Engineer: The target is the bacterial NADH-quinone oxidoreductase subunit NuoE: MTCACEIQDIMEKVLANHTAAQKDNLIPILQETQEALGYLPPEAMEKIASFLGISPGVVLGVATFYAQFKRVPSGKMKVTVCRGTACHVRGGARILKEVERRLSIKPGETTEDMEYSLETVACIGACALAPNITINNDVHGQMTTKKVGEIFSDRTRESD

The starting minibinder is: SLSDKYVIYAESAEFKDPKGEKRALLNIYLKDKDGNYYLASILFLYDDGKWEVIGAKEEKLPQ

A model of the two together, with the target as the first chain:
Amino acid sequence: MTCACEIQDIMEKVLANHTAAQKDNLIPILQETQEALGYLPPEAMEKIASFLGISPGVVLGVATFYAQFKRVPSGKMKVTVCRGTACHVRGGARILKEVERRLSIKPGETTEDMEYSLETVACIGACALAPNITINNDVHGQMTTKKVGEIFSDRTRESD
Amino acid sequence: SLSDKYVIYAESAEFKDPKGEKRALLNIYLKDKDGNYYLASILFLYDDGKWEVIGAKEEKLPQ
Repeated sequence: MTCACEIQDIMEKVLANHTAAQKDNLIPILQETQEALGYLPPEAMEKIASFLGISPGVVLGVATFYAQFKRVPSGKMKVTVCRGTACHVRGGARILKEVERRLSIKPGETTEDMEYSLETVACIGACALAPNITINNDVHGQMTTKKVGEIFSDRTRESD
Repeated sequence: SLSDKYVIYAESAEFKDPKGEKRALLNIYLKDKDGNYYLASILFLYDDGKWEVIGAKEEKLPQ
């Protein structure tokens, strides 16, 4: 998606906003980097580490602890599976497992072809339609494993 | 388990969280008998003159 030369140019712009190379700026710099690139690739984190005079492992550790930071790019289609109580009691866990299987990813991941990202949330706000998923802003209620297969029919099931 | 790994390096750094509060990270690098590397990270909050652990994670590092 984003090549190394694009990352270099973008990081030069982000780091230029921080004339003092101080460790107190680590999280602001990570936030600006993610805003500019959409995620935190290893190349960008290495440049941040070099700029601040700290190890890349420190940058990685901080990026890992704060959930707002994404280390993989987001997919074109954002799939969100509801894990709320209403969805859970109506089979939401089965729906999540089927989406994971169909897309071959876990929550927090993006497919290799960059078409889908998967995440979970505690409540989509449509509990009357449980179990729910969203794809971008479109709510799909009363989900079944059959509906998962229909919605993601463009994906080959490798385990079957 | 941790009993099958040994420490090869450790480092720490202080930083500020998004609200400007003092934090510290302790990174402990580990190696197992098979040559795999791991990073164990411990996050600290500074409160009332003391460092308190608020999180810990371990991640297997790529070769």

Analyst: Every structure and outcome here is computed; none is measured.

Engineer: Binder L25 rests against target V58, G61 and F65, and binder L39 against target L60. Does the L25M, L39K variant retain, exceed or fall short of the starting design's predicted binding?

Analyst: It falls far short, with no reliable placement on the target. Methionine's flexibility or lysine's charge may suit these nonpolar contacts poorly. The starting design remains the baseline.

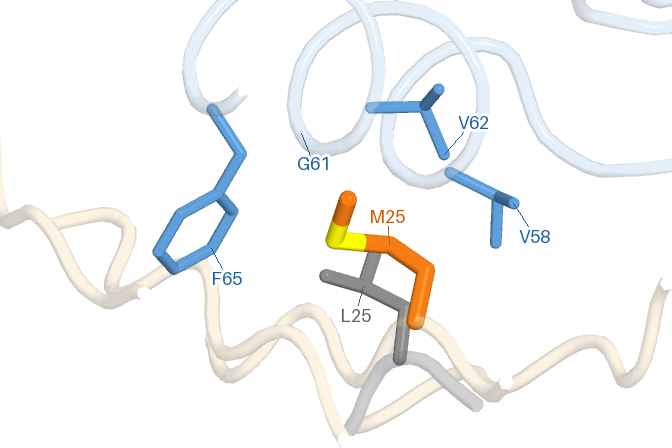
Binder L25M, overlaid on the earlier pose near target V58, G61, V62 and F65, with the old side chain gray, the new orange and target residues blue. In every panel, a dashed line is a polar contact in that particular model; the description keeps to bonds found in a majority of the models.

Engineer: Binder E14 grazes target K23, and binder Y29 grazes target S55 and G57. Is E14S with Y29N predicted to bind more strongly?

Analyst: No, much more weakly, and its pose is uncertain. Such marginal contacts don't explain the loss.

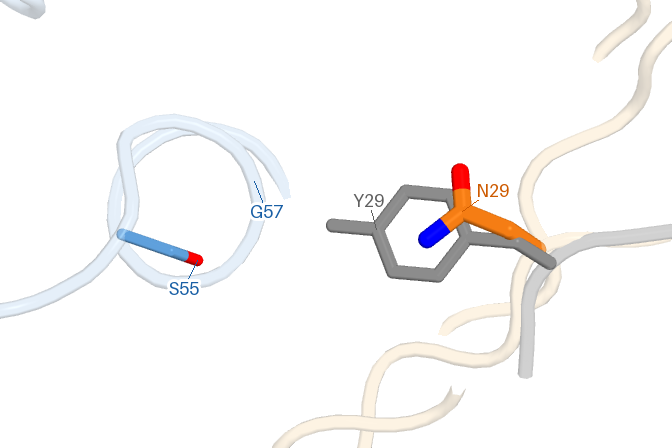
Binder Y29N, overlaid on the earlier pose near target S55 and G57.

Engineer: Evaluate Y29Q, L39H and K57W. The first two contacts are as before; binder K57 hydrogen-bonds to target T64's backbone and lies against T64 and F65.

Analyst: Predicted affinity decreases sharply, and no dependable complex emerges. Tryptophan may be unable to reproduce lysine's hydrogen bond, though either accompanying substitution could be responsible.

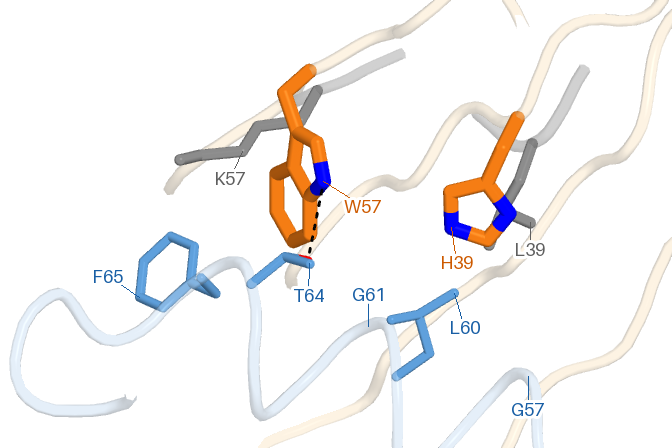
Binder K57W and L39H with target G57, L60, G61, T64 and F65.

Engineer: Binder A13, like L25, meets target V58, while binder P18 meets target I27 and Y66. Does modelled binding survive A13R, P18A and L25F intact?

Analyst: No, it weakens greatly, leaving the pose unresolved. Two bulkier side chains may crowd target V58, and alanine lacks proline's loop-stiffening ring.

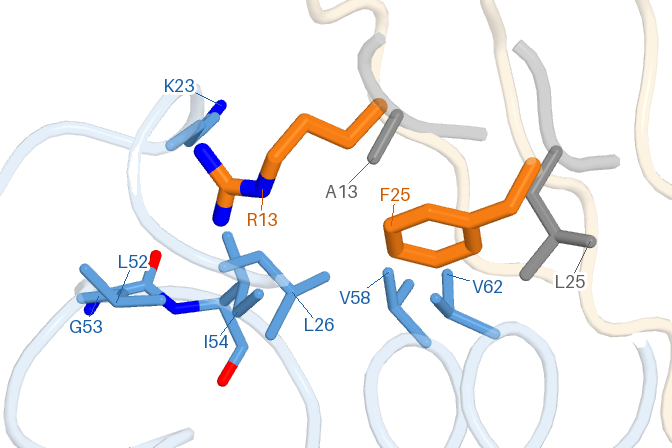
Binder L25F and A13R, overlaid on the earlier pose near target K23, I54, V58 and V62.

Engineer: Binder F15 nestles against target I27, V62 and Y66. Would you keep or drop a variant combining F15N with L25D, at the V58 contact?

Analyst: Drop it; predicted binding suffers badly, with no credible docking. Burying an amide and a charge against this greasy surface probably costs too much lost hydration.

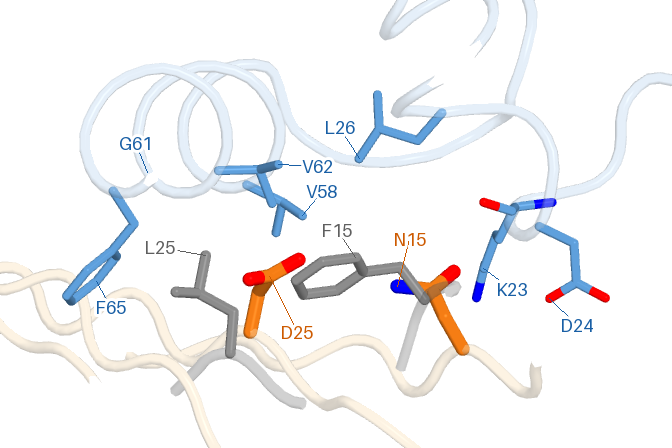
Binder F15N and L25D, overlaid on the earlier pose near target V58, G61, V62 and F65.

Engineer: Binder S41 and L43 touch target F65, which binder A56 just brushes. Might S41W, L43T and A56Y be expected to bind more poorly?

Analyst: Yes, far poorer binding is expected, and the placement is unreliable. Two large rings may overfill the space around target F65, while threonine offers it less nonpolar surface than leucine.

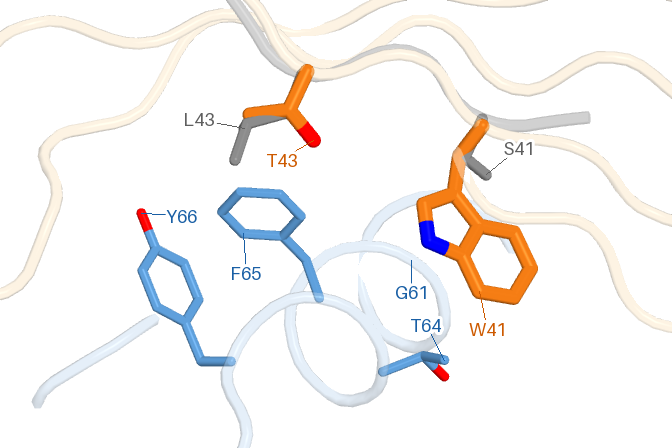
Binder S41W and L43T with target G61, T64, F65 and Y66.

Engineer: Binder R23 skims target Y66, and binder D47 has no lasting contact. How does R23A with D47K compare with the baseline?

Analyst: It exceeds the baseline's predicted binding and replaces it. Binder A23 still only skims target Y66, K47 stays clear, and binder K57 loses its packing against target T64, so the contacts don't explain the gain.

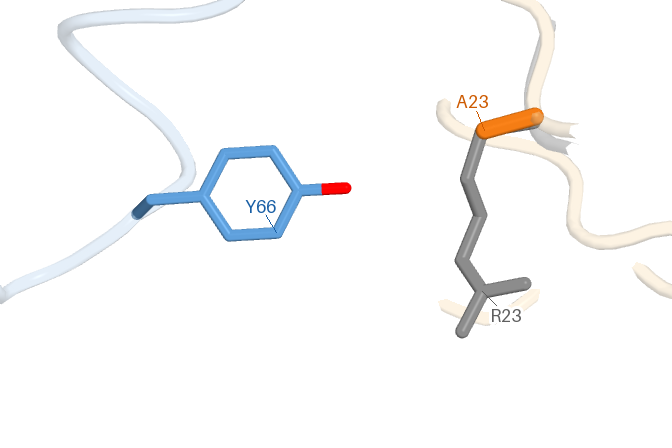
Binder R23A beside target Y66.

Engineer: Binder K16 forms a salt bridge with target D24, and binder D17 lightly touches target I27 and Y66. Is K16W with D17L a stronger predicted binder?

Analyst: No, far weaker. Binder W16 still meets target D24 but cannot pair with its charge, and L17 only grazes target Y66. Binder F15 and P18 lose their packing against Y66, although F15 gains target L26 and binder K57 regains T64. The missing bridge and loosened aromatic contacts plausibly outweigh those gains.

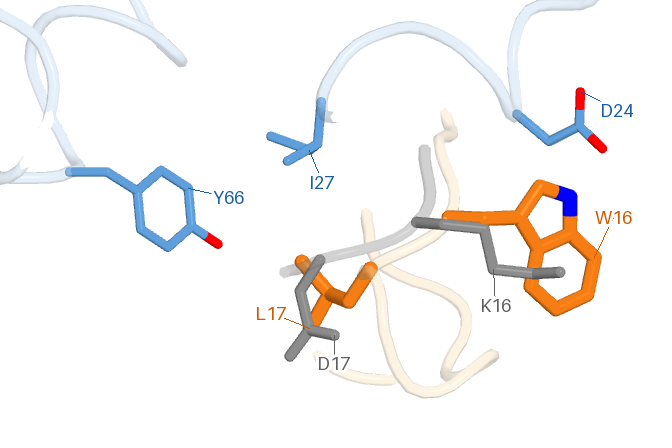
Binder K16W and D17L with target D24, I27 and Y66.

Engineer: Binder E11 hydrogen-bonds to target S55 and leans on V58; binder P18 sits against target Y66. Evaluate E11D with P18A.

Analyst: Predicted affinity decreases steeply, with no trustworthy pose. Aspartate may be too short to reach target S55, but P18A also appeared in an earlier losing variant.

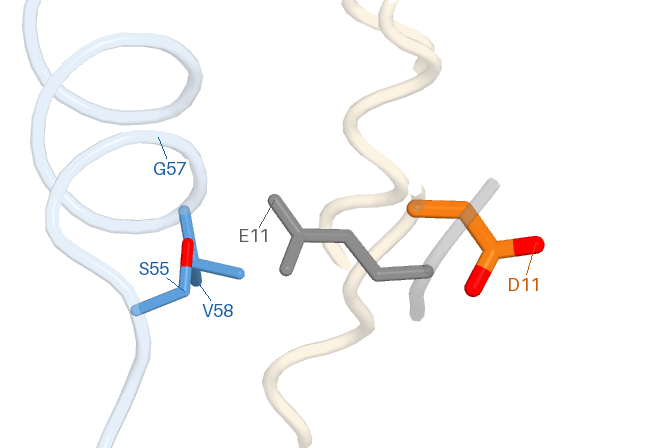
Binder E11D, overlaid on the earlier pose near target S55, G57 and V58.

Engineer: Binder L25 still meets target V58, G61 and F65, while L39 now just brushes target G57 and L60. Does modelled binding survive L25I and L39A?

Analyst: Yes, essentially intact, so the baseline stays. Binder I25 contacts target G61, V62 and F65, and A39 makes no steady contact. Binder K57 regains target T64, while binder E59 loses its salt bridge to target R71. Isoleucine probably works by preserving leucine's size and nonpolar character, and L39 seems dispensable here.

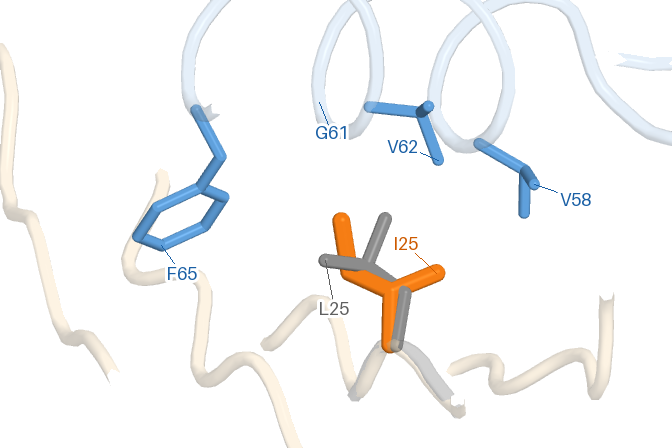
Binder L25I with target V58, G61, V62 and F65.

Engineer: In the baseline, binder A13 touches target V58, A40 has no regular contact, and E59 pairs with target R71. Keep or drop A13L, A40L and E59I?

Analyst: Keep them as the new baseline; predicted binding improves. Binder L13 reaches target I54 as well as V58, I59 trades the salt bridge for target L60, and L40 stays off the interface. Binder L25 and S41 lose their packing against target F65. Added nonpolar coverage may help, but no substitution is isolated.

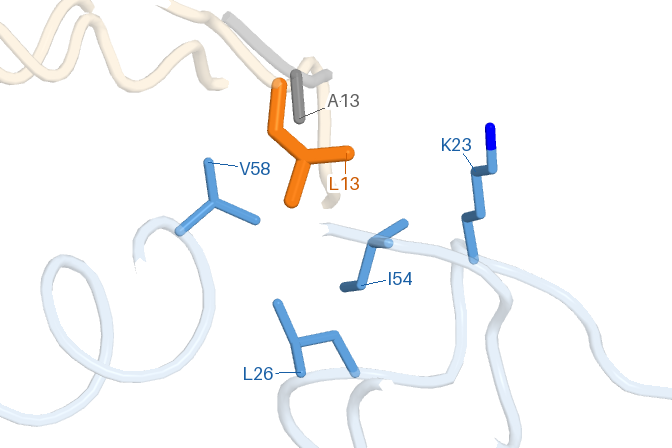
Binder A13L with target K23, L26, I54 and V58.

Engineer: Binder P18 meets target I27 and Y66, L39 meets target L60, and G55 grazes target F65. Might P18L, L39Y and G55L be expected to bind more poorly?

Analyst: Yes, much poorer binding is expected, with no settled pose. Three larger side chains may cause crowding, and replacing proline may reshape the loop.

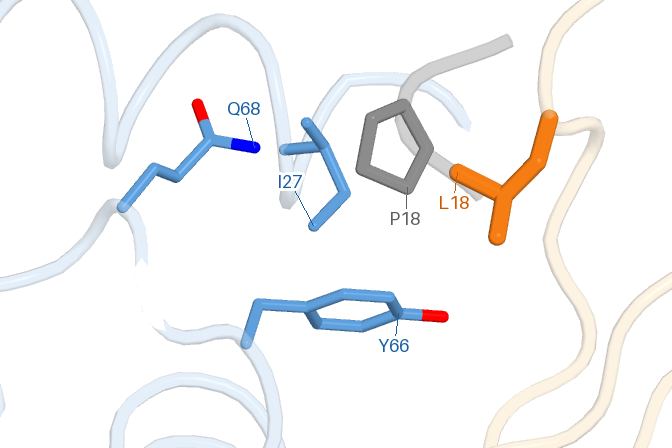
Binder P18L, overlaid on the earlier pose near target I27, Y66 and Q68.

Engineer: Binder K16 touches target D24, and D17 skims target I27 and Y66. Binder N27 hydrogen-bonds to target G57's backbone and contacts V58. Where do K16N, D17M and N27H stand against the baseline?

Analyst: Predicted binding falls far short, and the docking is doubtful. Asparagine removes the charge facing target D24, and histidine may not fit the backbone hydrogen bond.

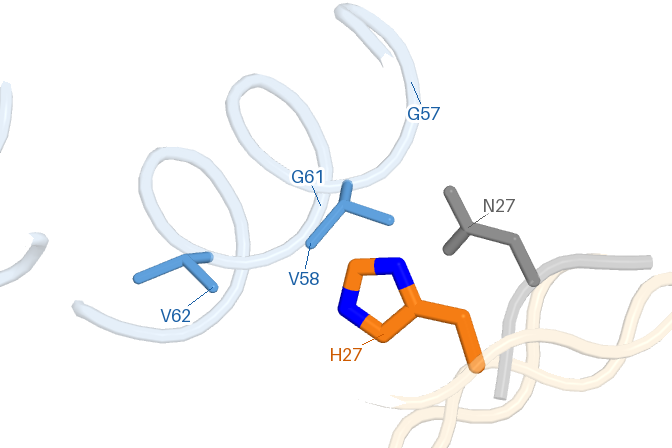
Binder N27H with target G57, V58, G61 and V62.

Engineer: Binder D17 and A23 both graze target Y66, with D17 also near target I27. Is D17E with A23V predicted to be stronger?

Analyst: No, far weaker, without a reliable pose. The contacts don't explain it. Position 23 previously held the larger arginine, so size alone is unconvincing; valine's branching or the change at 17 might disturb the binder's shape.

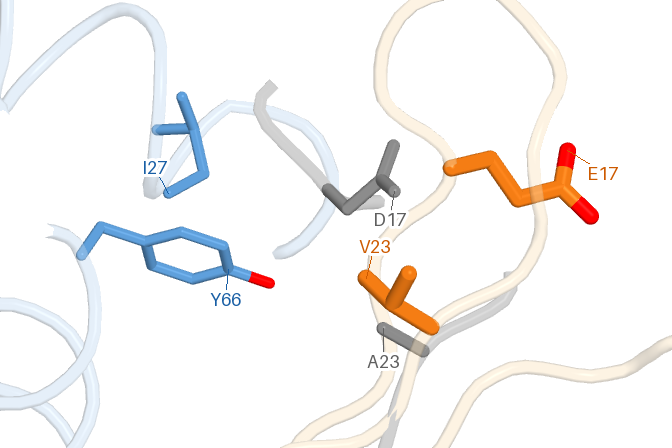
Binder D17E and A23V, overlaid on the earlier pose near target I27 and Y66.

Engineer: Binder Y9 has no persistent contact, and S41 now only brushes target G61. Evaluate Y9F with S41T.

Analyst: Predicted affinity increases, making this the baseline. Binder T41 fits against target G61, while F9 stays off the interface. Binder I54 gains target F65, and binder L25 loses G61. Threonine's extra methyl may fill the space over glycine, though Y9F could contribute too.

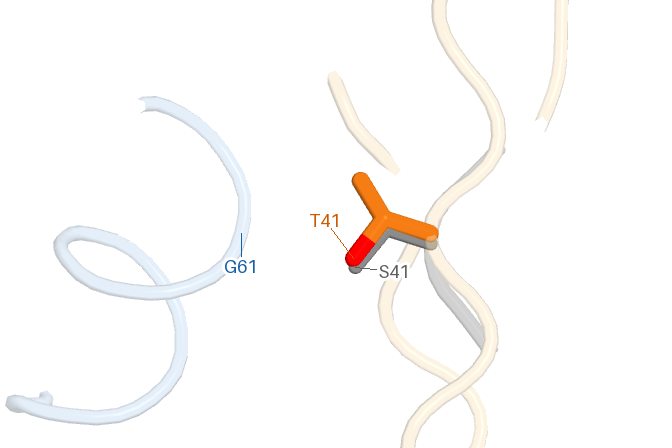
Binder S41T beside target G61.

Engineer: Binder A10 makes no steady contact, and L13 lies against target K23, I54 and V58. Does modelled binding survive A10T and L13A?

Analyst: Yes, about unchanged, so the baseline stays. Binder T10 remains clear of the target, A13 keeps only target V58, and binder E11 loses V58. Leucine's extra reach therefore looks unnecessary, unless A10T compensates.

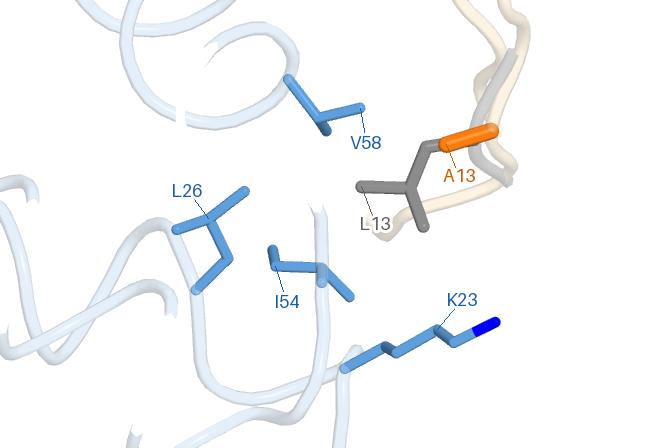
Binder L13A with target K23, L26, I54 and V58.

Engineer: Which design is best overall?

Analyst: The one carrying Y9F, A13L, R23A, A40L, S41T, D47K and E59I, with a confidently modelled interface and far better predicted binding than the start: SLSDKYVIFAESLEFKDPKGEKAALLNIYLKDKDGNYYLLTILFLYKDGKWEVIGAKEIKLPQ

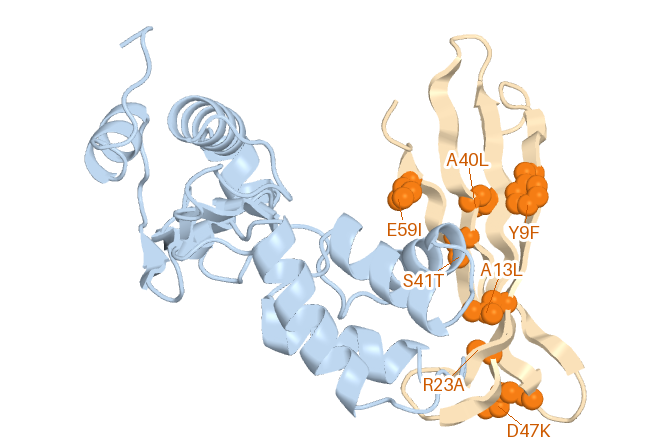
The final complex, target pale blue and binder pale orange, with side chains that differ from the start as orange spheres.

Engineer: What does this target want from a binder?

Analyst: The predictions favor a sheet of well-fitted nonpolar side chains over its helices. That means binder F15 and P18 at target I27 and Y66, leucine or isoleucine at binder 25 along the V58 helix, and binder L43 and I54 at target F65. Compact T41 suits target G61, I59 suits target L60, and binder 13 and 39 tolerate leucine or alanine.

They also favor retaining the polar partners: binder E11 for target S55, K16 for target D24, N27 for target G57's backbone, and K57 beside target T64 and F65. The bridge to target R71 appears expendable.

Avoid polar or charged replacements at binder 15 and 25, large rings at 25, 39 and 41, and changes to D17 or P18. These substitutions always came in combinations, so each individual warning is an inference.